# Reshaping a helical minibinder against ribosomal protein L14e

The surface this binder covers on archaeal 50S ribosomal protein L14e is made mostly of loops, with a few strand residues alongside. The binder is a 75-residue minibinder that rests its first and third helices on this patch. All structures and outcomes here are computed, and none has been measured.

Target sequence: MPAIEKGRVCVKIAGRESGEKCVILDVIDESFVEVVGTTIKNRRCNINHLEPLDQTVEVSDDIEAVKKELESL

Starting binder: SLLEEMIDNAVDEFDRILDSLLNAGDRDESVYERILNEHVALLRREFGGLSKVLADEAVKEMYRIAGSYIRVINQ

Backbone model:
């Protein structure tokens, strides 16, 4: 299983945004990460609500660049 | 429109309630189903007379949302 880490591309598997891809911006603790998706602002997300993919992207302070790289995948 | 916004907010609140339950570790499927049924009834009562089409679409979305949580707790 791919590692849960900054830059990991994931799919949300629960909730209104289920099926959408996101990128881990920061690992908060053993249960939570901060993520961003193309239409989603940064927010905390339970790791168990995510399916990690084999892809990673570069994370920077430029959130729009992160979203653009995510969209290119 | 204001009606679409009000309905969207109701569905979003529903999602947040279930998200909070999952984050709290509640794995009782019947709790999720009860909340789903309560919010569907409320949405239809409050908005069904104003627009049956918008209310029915929101109800479909609420069922889809609840299903996603239930799938996760059953993994």

At the outset, binder D8, D12 and E61 form salt bridges with target R16, while binder D15 and R64 hydrogen-bond to its backbone. Binder I65, S68, Y69 and V72 cover the target loop from I13 to R16. Farther along helix 1, D19, L22 and N23 meet a patch formed by target F32, N46 and H49.

## L22F

This mutant is predicted to bind far better than the start. The leucine on helix 1 touches only target H49, whereas the phenylalanine also reaches N46 and N48, and binder Y69 now meets H49 too. The broader packing probably outweighs the loss of binder D19's hydrogen bond to H49. L22F is carried forward.

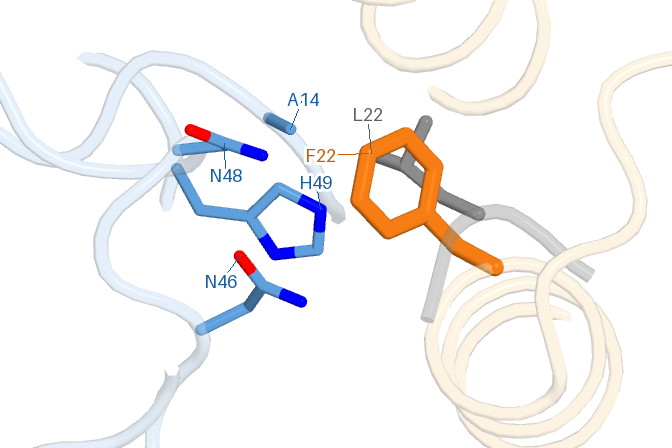
L22F with target A14, N46, N48 and H49, showing the old side chain in gray, the new in orange and the target in blue. Throughout, dashed lines are the polar contacts of just the one model drawn; the text counts only contacts that most of the models share.

## N23D+L43V+S68T

Predicted affinity is far lower than for L22F alone. Binder D23 still hydrogen-bonds to target N46 but leaves F32, and binder F22 loses target N46 and N48. T68 keeps its bond to the target G15 backbone, and V43 on helix 2 makes no lasting contact. Thinner packing may be responsible, but no single replacement can be blamed.

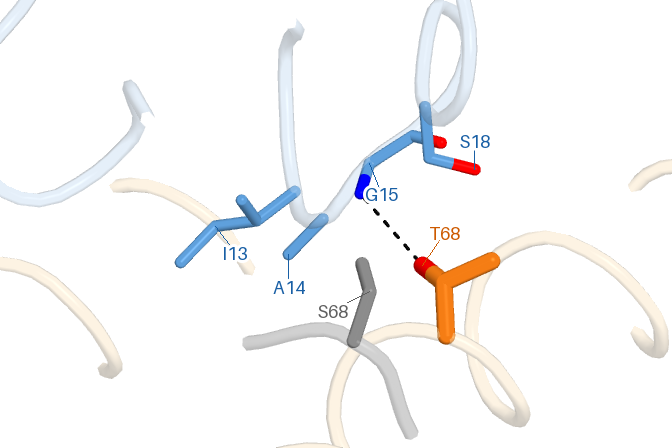
S68T beside target I13, A14, G15 and S18.

## F22S+I65E+Y69T

These replacements are predicted to weaken binding greatly, and the binder cannot be placed reliably. Three large side chains that covered target A14 to R16 and the H49 patch become small or charged, which plausibly removes much of the buried surface.

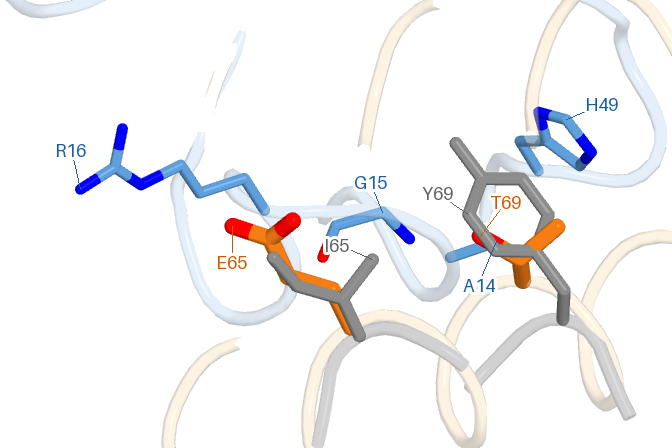
I65E and Y69T laid onto the earlier pose, with target A14, G15, R16 and H49.

## D8S+V11I+F22N

The predicted effect is positive. Binder N22 gives up the ring's wider reach but both touches and hydrogen-bonds to target H49. At target R16, binder S8 trades a salt bridge for a hydrogen bond, I11 maintains the packing, and E61 loses its salt bridge. A well-placed amide may suit the histidine, though the credit cannot be divided. All three replacements enter the best design so far.

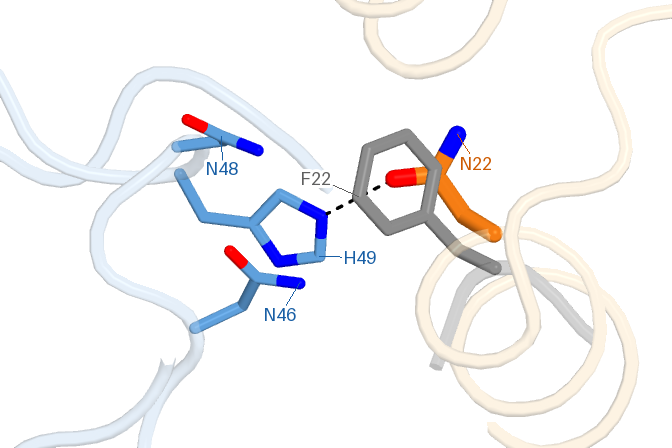
F22N among target N46, N48 and H49.

## V72F

This mutant is predicted to bind much worse. On helix 3, the phenylalanine adds target I13 and N48 to the valine's contact with H49, but binder Y69 loses H49 and D12 no longer lies against target R16. The ring may be too bulky to let its neighbours settle, so valine stays.

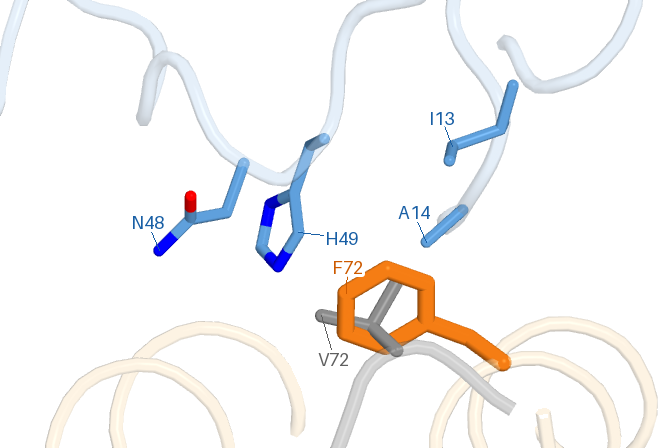
V72F with target I13, A14, N48 and H49.

## D15N+E61Q+Y69R

Predicted affinity is much lower, with no dependable model of the complex. Binder D15 had bonded to the target R16 backbone, and Y69 had covered target A14, G15 and H49. Removing two acids and adding an arginine probably makes this face less welcoming to target R16.

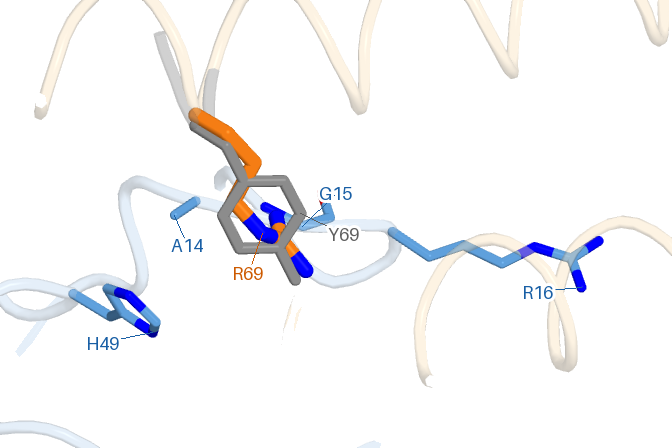
Y69R overlaid on the earlier pose, near target A14, G15, R16 and H49.

## D12N+D15P+N22H

The predicted effect is strongly negative, and no clear pose emerges. Binder N12 lacks the charge that paired with target R16, proline is likely to distort helix 1, and H22 replaces the amide bonded to target H49. Any of these could contribute.

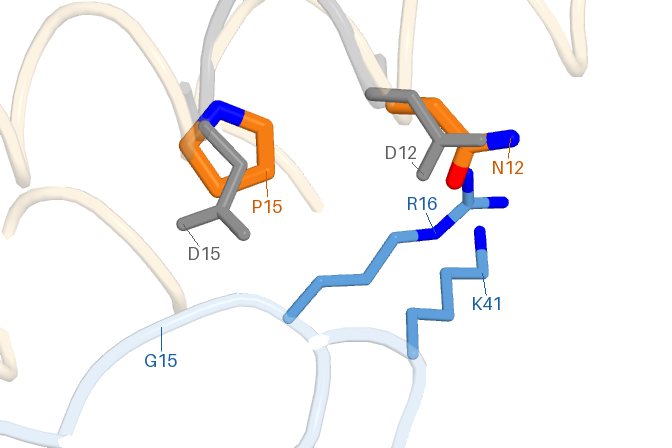
D12N and D15P on the earlier pose, with target G15, R16 and K41.

## I11Y+N23L+S68V

This combination is predicted to bind far worse, and its placement is uncertain. Leucine and valine side chains cannot make the hydrogen bonds that binder N23 and S68 offered to target N46 and G15. The tyrosine may also crowd target R16.

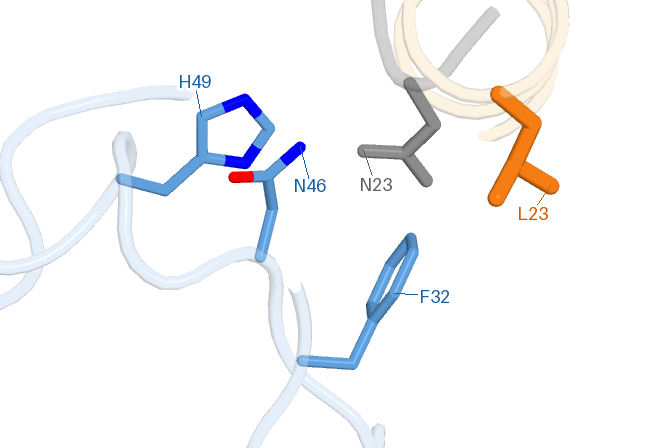
N23L superimposed on the earlier pose, beside target F32, N46 and H49.

## D19Y+N23Y+R64K

Together these are predicted to weaken binding sharply. Binder Y19 rests on target H49, and K64 bonds to the backbone of target R16 and S18. However, binder Y23 loses the hydrogen bond to target N46 and only grazes F32, while Y69 leaves H49. The new contacts apparently do not compensate.

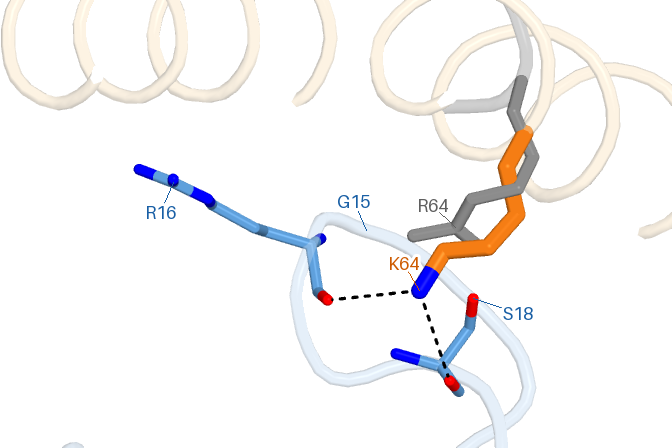
R64K next to target G15, R16 and S18.

## D12E+R64K+V72I

Predicted affinity is far lower, although each replacement is conservative. The original binder residues engage the target R16 side chain, its backbone and H49, respectively. Exact length and shape may matter, but without a trustworthy pose the contacts cannot explain the result.

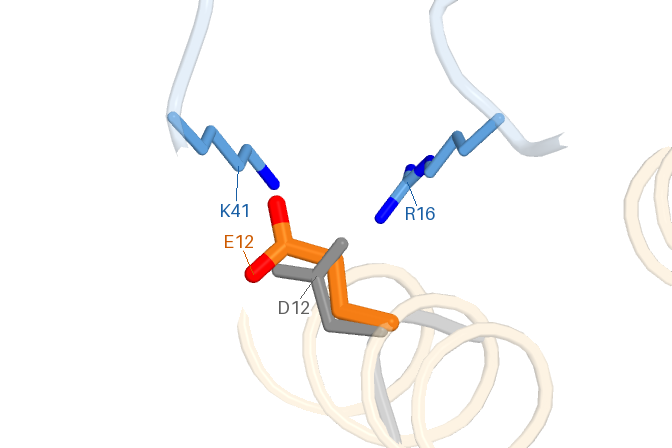
D12E placed on the earlier pose, with target R16 and K41.

## N23Y

On its own, this replacement is predicted to weaken binding greatly. The tyrosine still lies against target F32, but the hydrogen bond to target N46 disappears. This suggests that binder position 23 needs a compact partner for N46, and it may explain part of the D19Y+N23Y+R64K result.

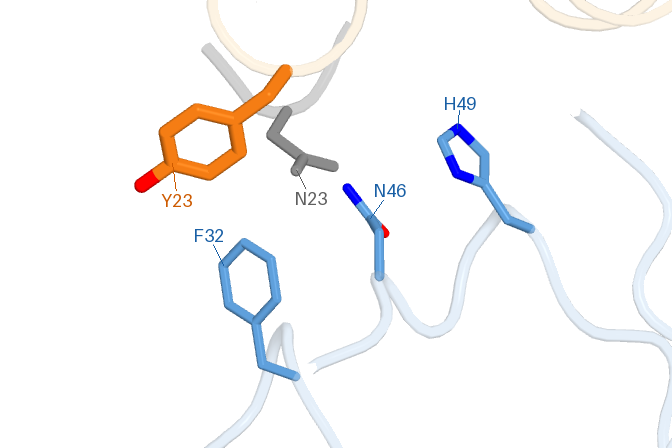
N23Y with target F32, N46 and H49.

## D19E+N23D+S68T

This mutant is predicted to bind better and becomes the best design so far. Where binder D19 only brushed target H49, the longer E19 forms a salt bridge with target R43. Binder D23 retains target F32 and N46, and T68 retains target A14 and G15.

The salt bridge is a plausible source of the gain, though it is never tested alone. N23D and S68T also appeared with L43V in a much poorer mutant, so their value seems to depend on the surrounding sequence.

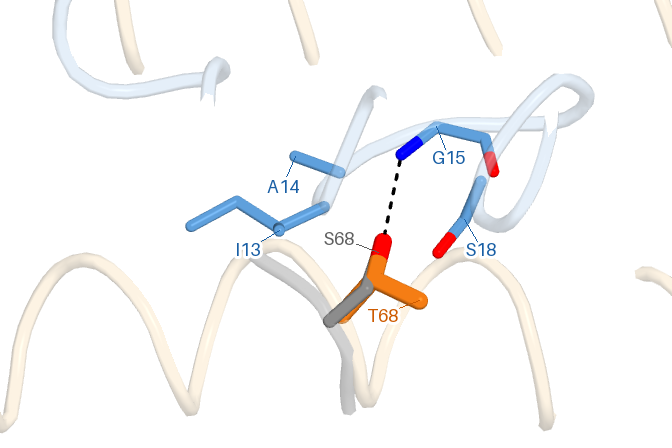
S68T against target I13, A14, G15 and S18.

## N22L+I65Q+T68N

The predicted effect is large and negative, leaving no reliable pose. Binder L22 cannot supply the side-chain hydrogen bond to target H49. On helix 3, two amides replace branched residues that fitted against target A14 to R16, and they probably match that loop less closely.

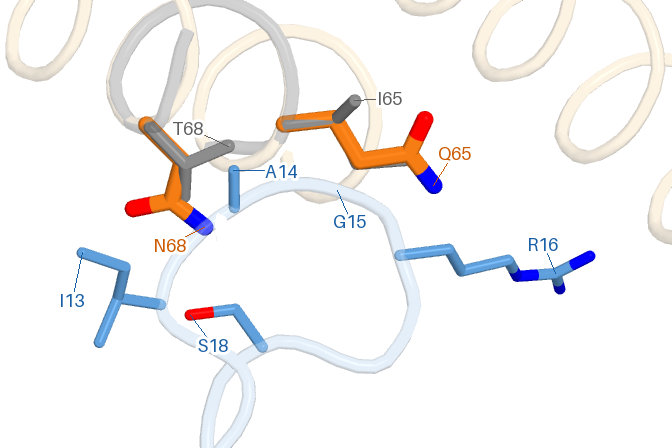
T68N and I65Q on the earlier pose, along target I13 to R16 and S18.

## N22L+D23S+R64M

This mutant is predicted to bind much worse. Binder L22 touches target H49 without bonding to it, S23 scarcely reaches target N46, and M64 lets go of the target R16 backbone. Losing these hydrogen bonds likely costs more than the restored salt bridge from binder E61 returns.

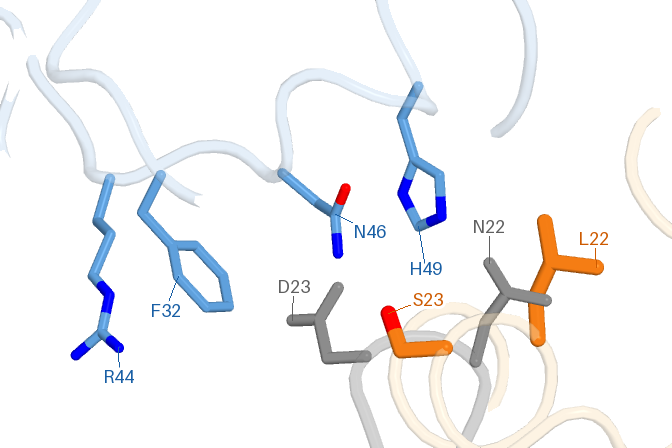
D23S and N22L near target F32, R44, N46 and H49.

## S8Y+I11D+D12Y

Predicted affinity is much lower, and the binder docks differently. All three positions previously held target R16. Now neither tyrosine makes a stable contact, and binder D11 bonds to target H49 instead. This stretch of helix 1 appears to help set the binder's orientation.

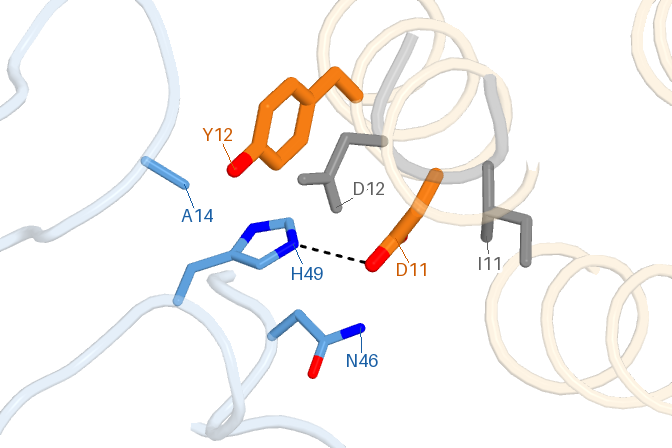
I11D and D12Y with the old binder laid onto the new pose, near target A14, N46 and H49.

## D15Y+E61P+I65K

These replacements are predicted to weaken binding severely, and no convincing complex results. Binder D15 and I65 had both lain against target G15 and R16. Tyrosine adds bulk there, lysine may repel the arginine, and proline probably disturbs helix 3.

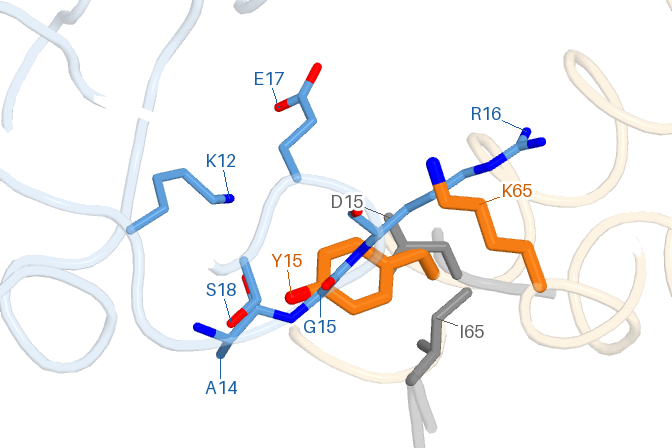
D15Y and I65K on the earlier pose, with target K12 and A14 to S18.

## What L14e wants from a binder

The best design overall carries D8S+V11I+D19E+L22N+N23D+S68T. It is predicted to bind far better than the start, with a confidently modelled interface.

Final binder: SLLEEMISNAIDEFDRILESLNDAGDRDESVYERILNEHVALLRREFGGLSKVLADEAVKEMYRIAGTYIRVINQ

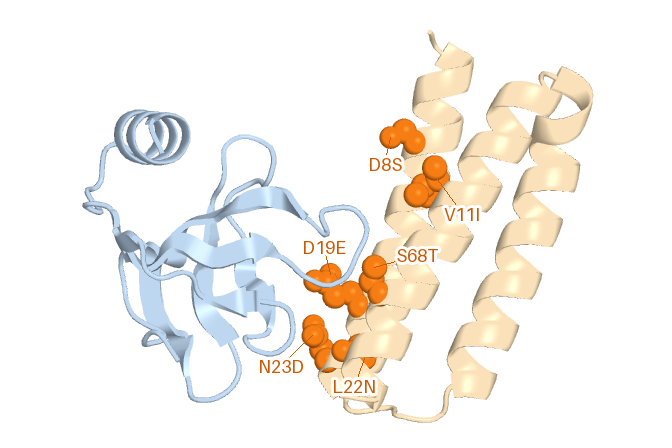
The final complex, with the target pale blue, the binder pale orange and side chains that differ from the start as orange spheres.

The predictions favor a binder that surrounds target R16. Binder D12 supplies the opposite charge, S8 a hydrogen bond, and I11 and I65 the packing, while D15 and R64 hold the arginine's backbone. Beside target A14 and G15, they favor serine or threonine at binder position 68 and tyrosine at 69, with a compact valine at 72 near target H49. Most of these preferences are inferred from combined replacements.

Along the rest of helix 1, the favored arrangement is glutamate at 19 for target R43, asparagine at 22 for target H49, and asparagine or aspartate at 23 for target N46. Phenylalanine at 22 is also predicted to improve greatly on leucine. The clearest things to avoid are phenylalanine at 72 and tyrosine at 23, each tested alone. With less certainty, the predictions also disfavor prolines in the contact helices, charged or polar residues at 65, and replacing the aspartates at 12 and 15.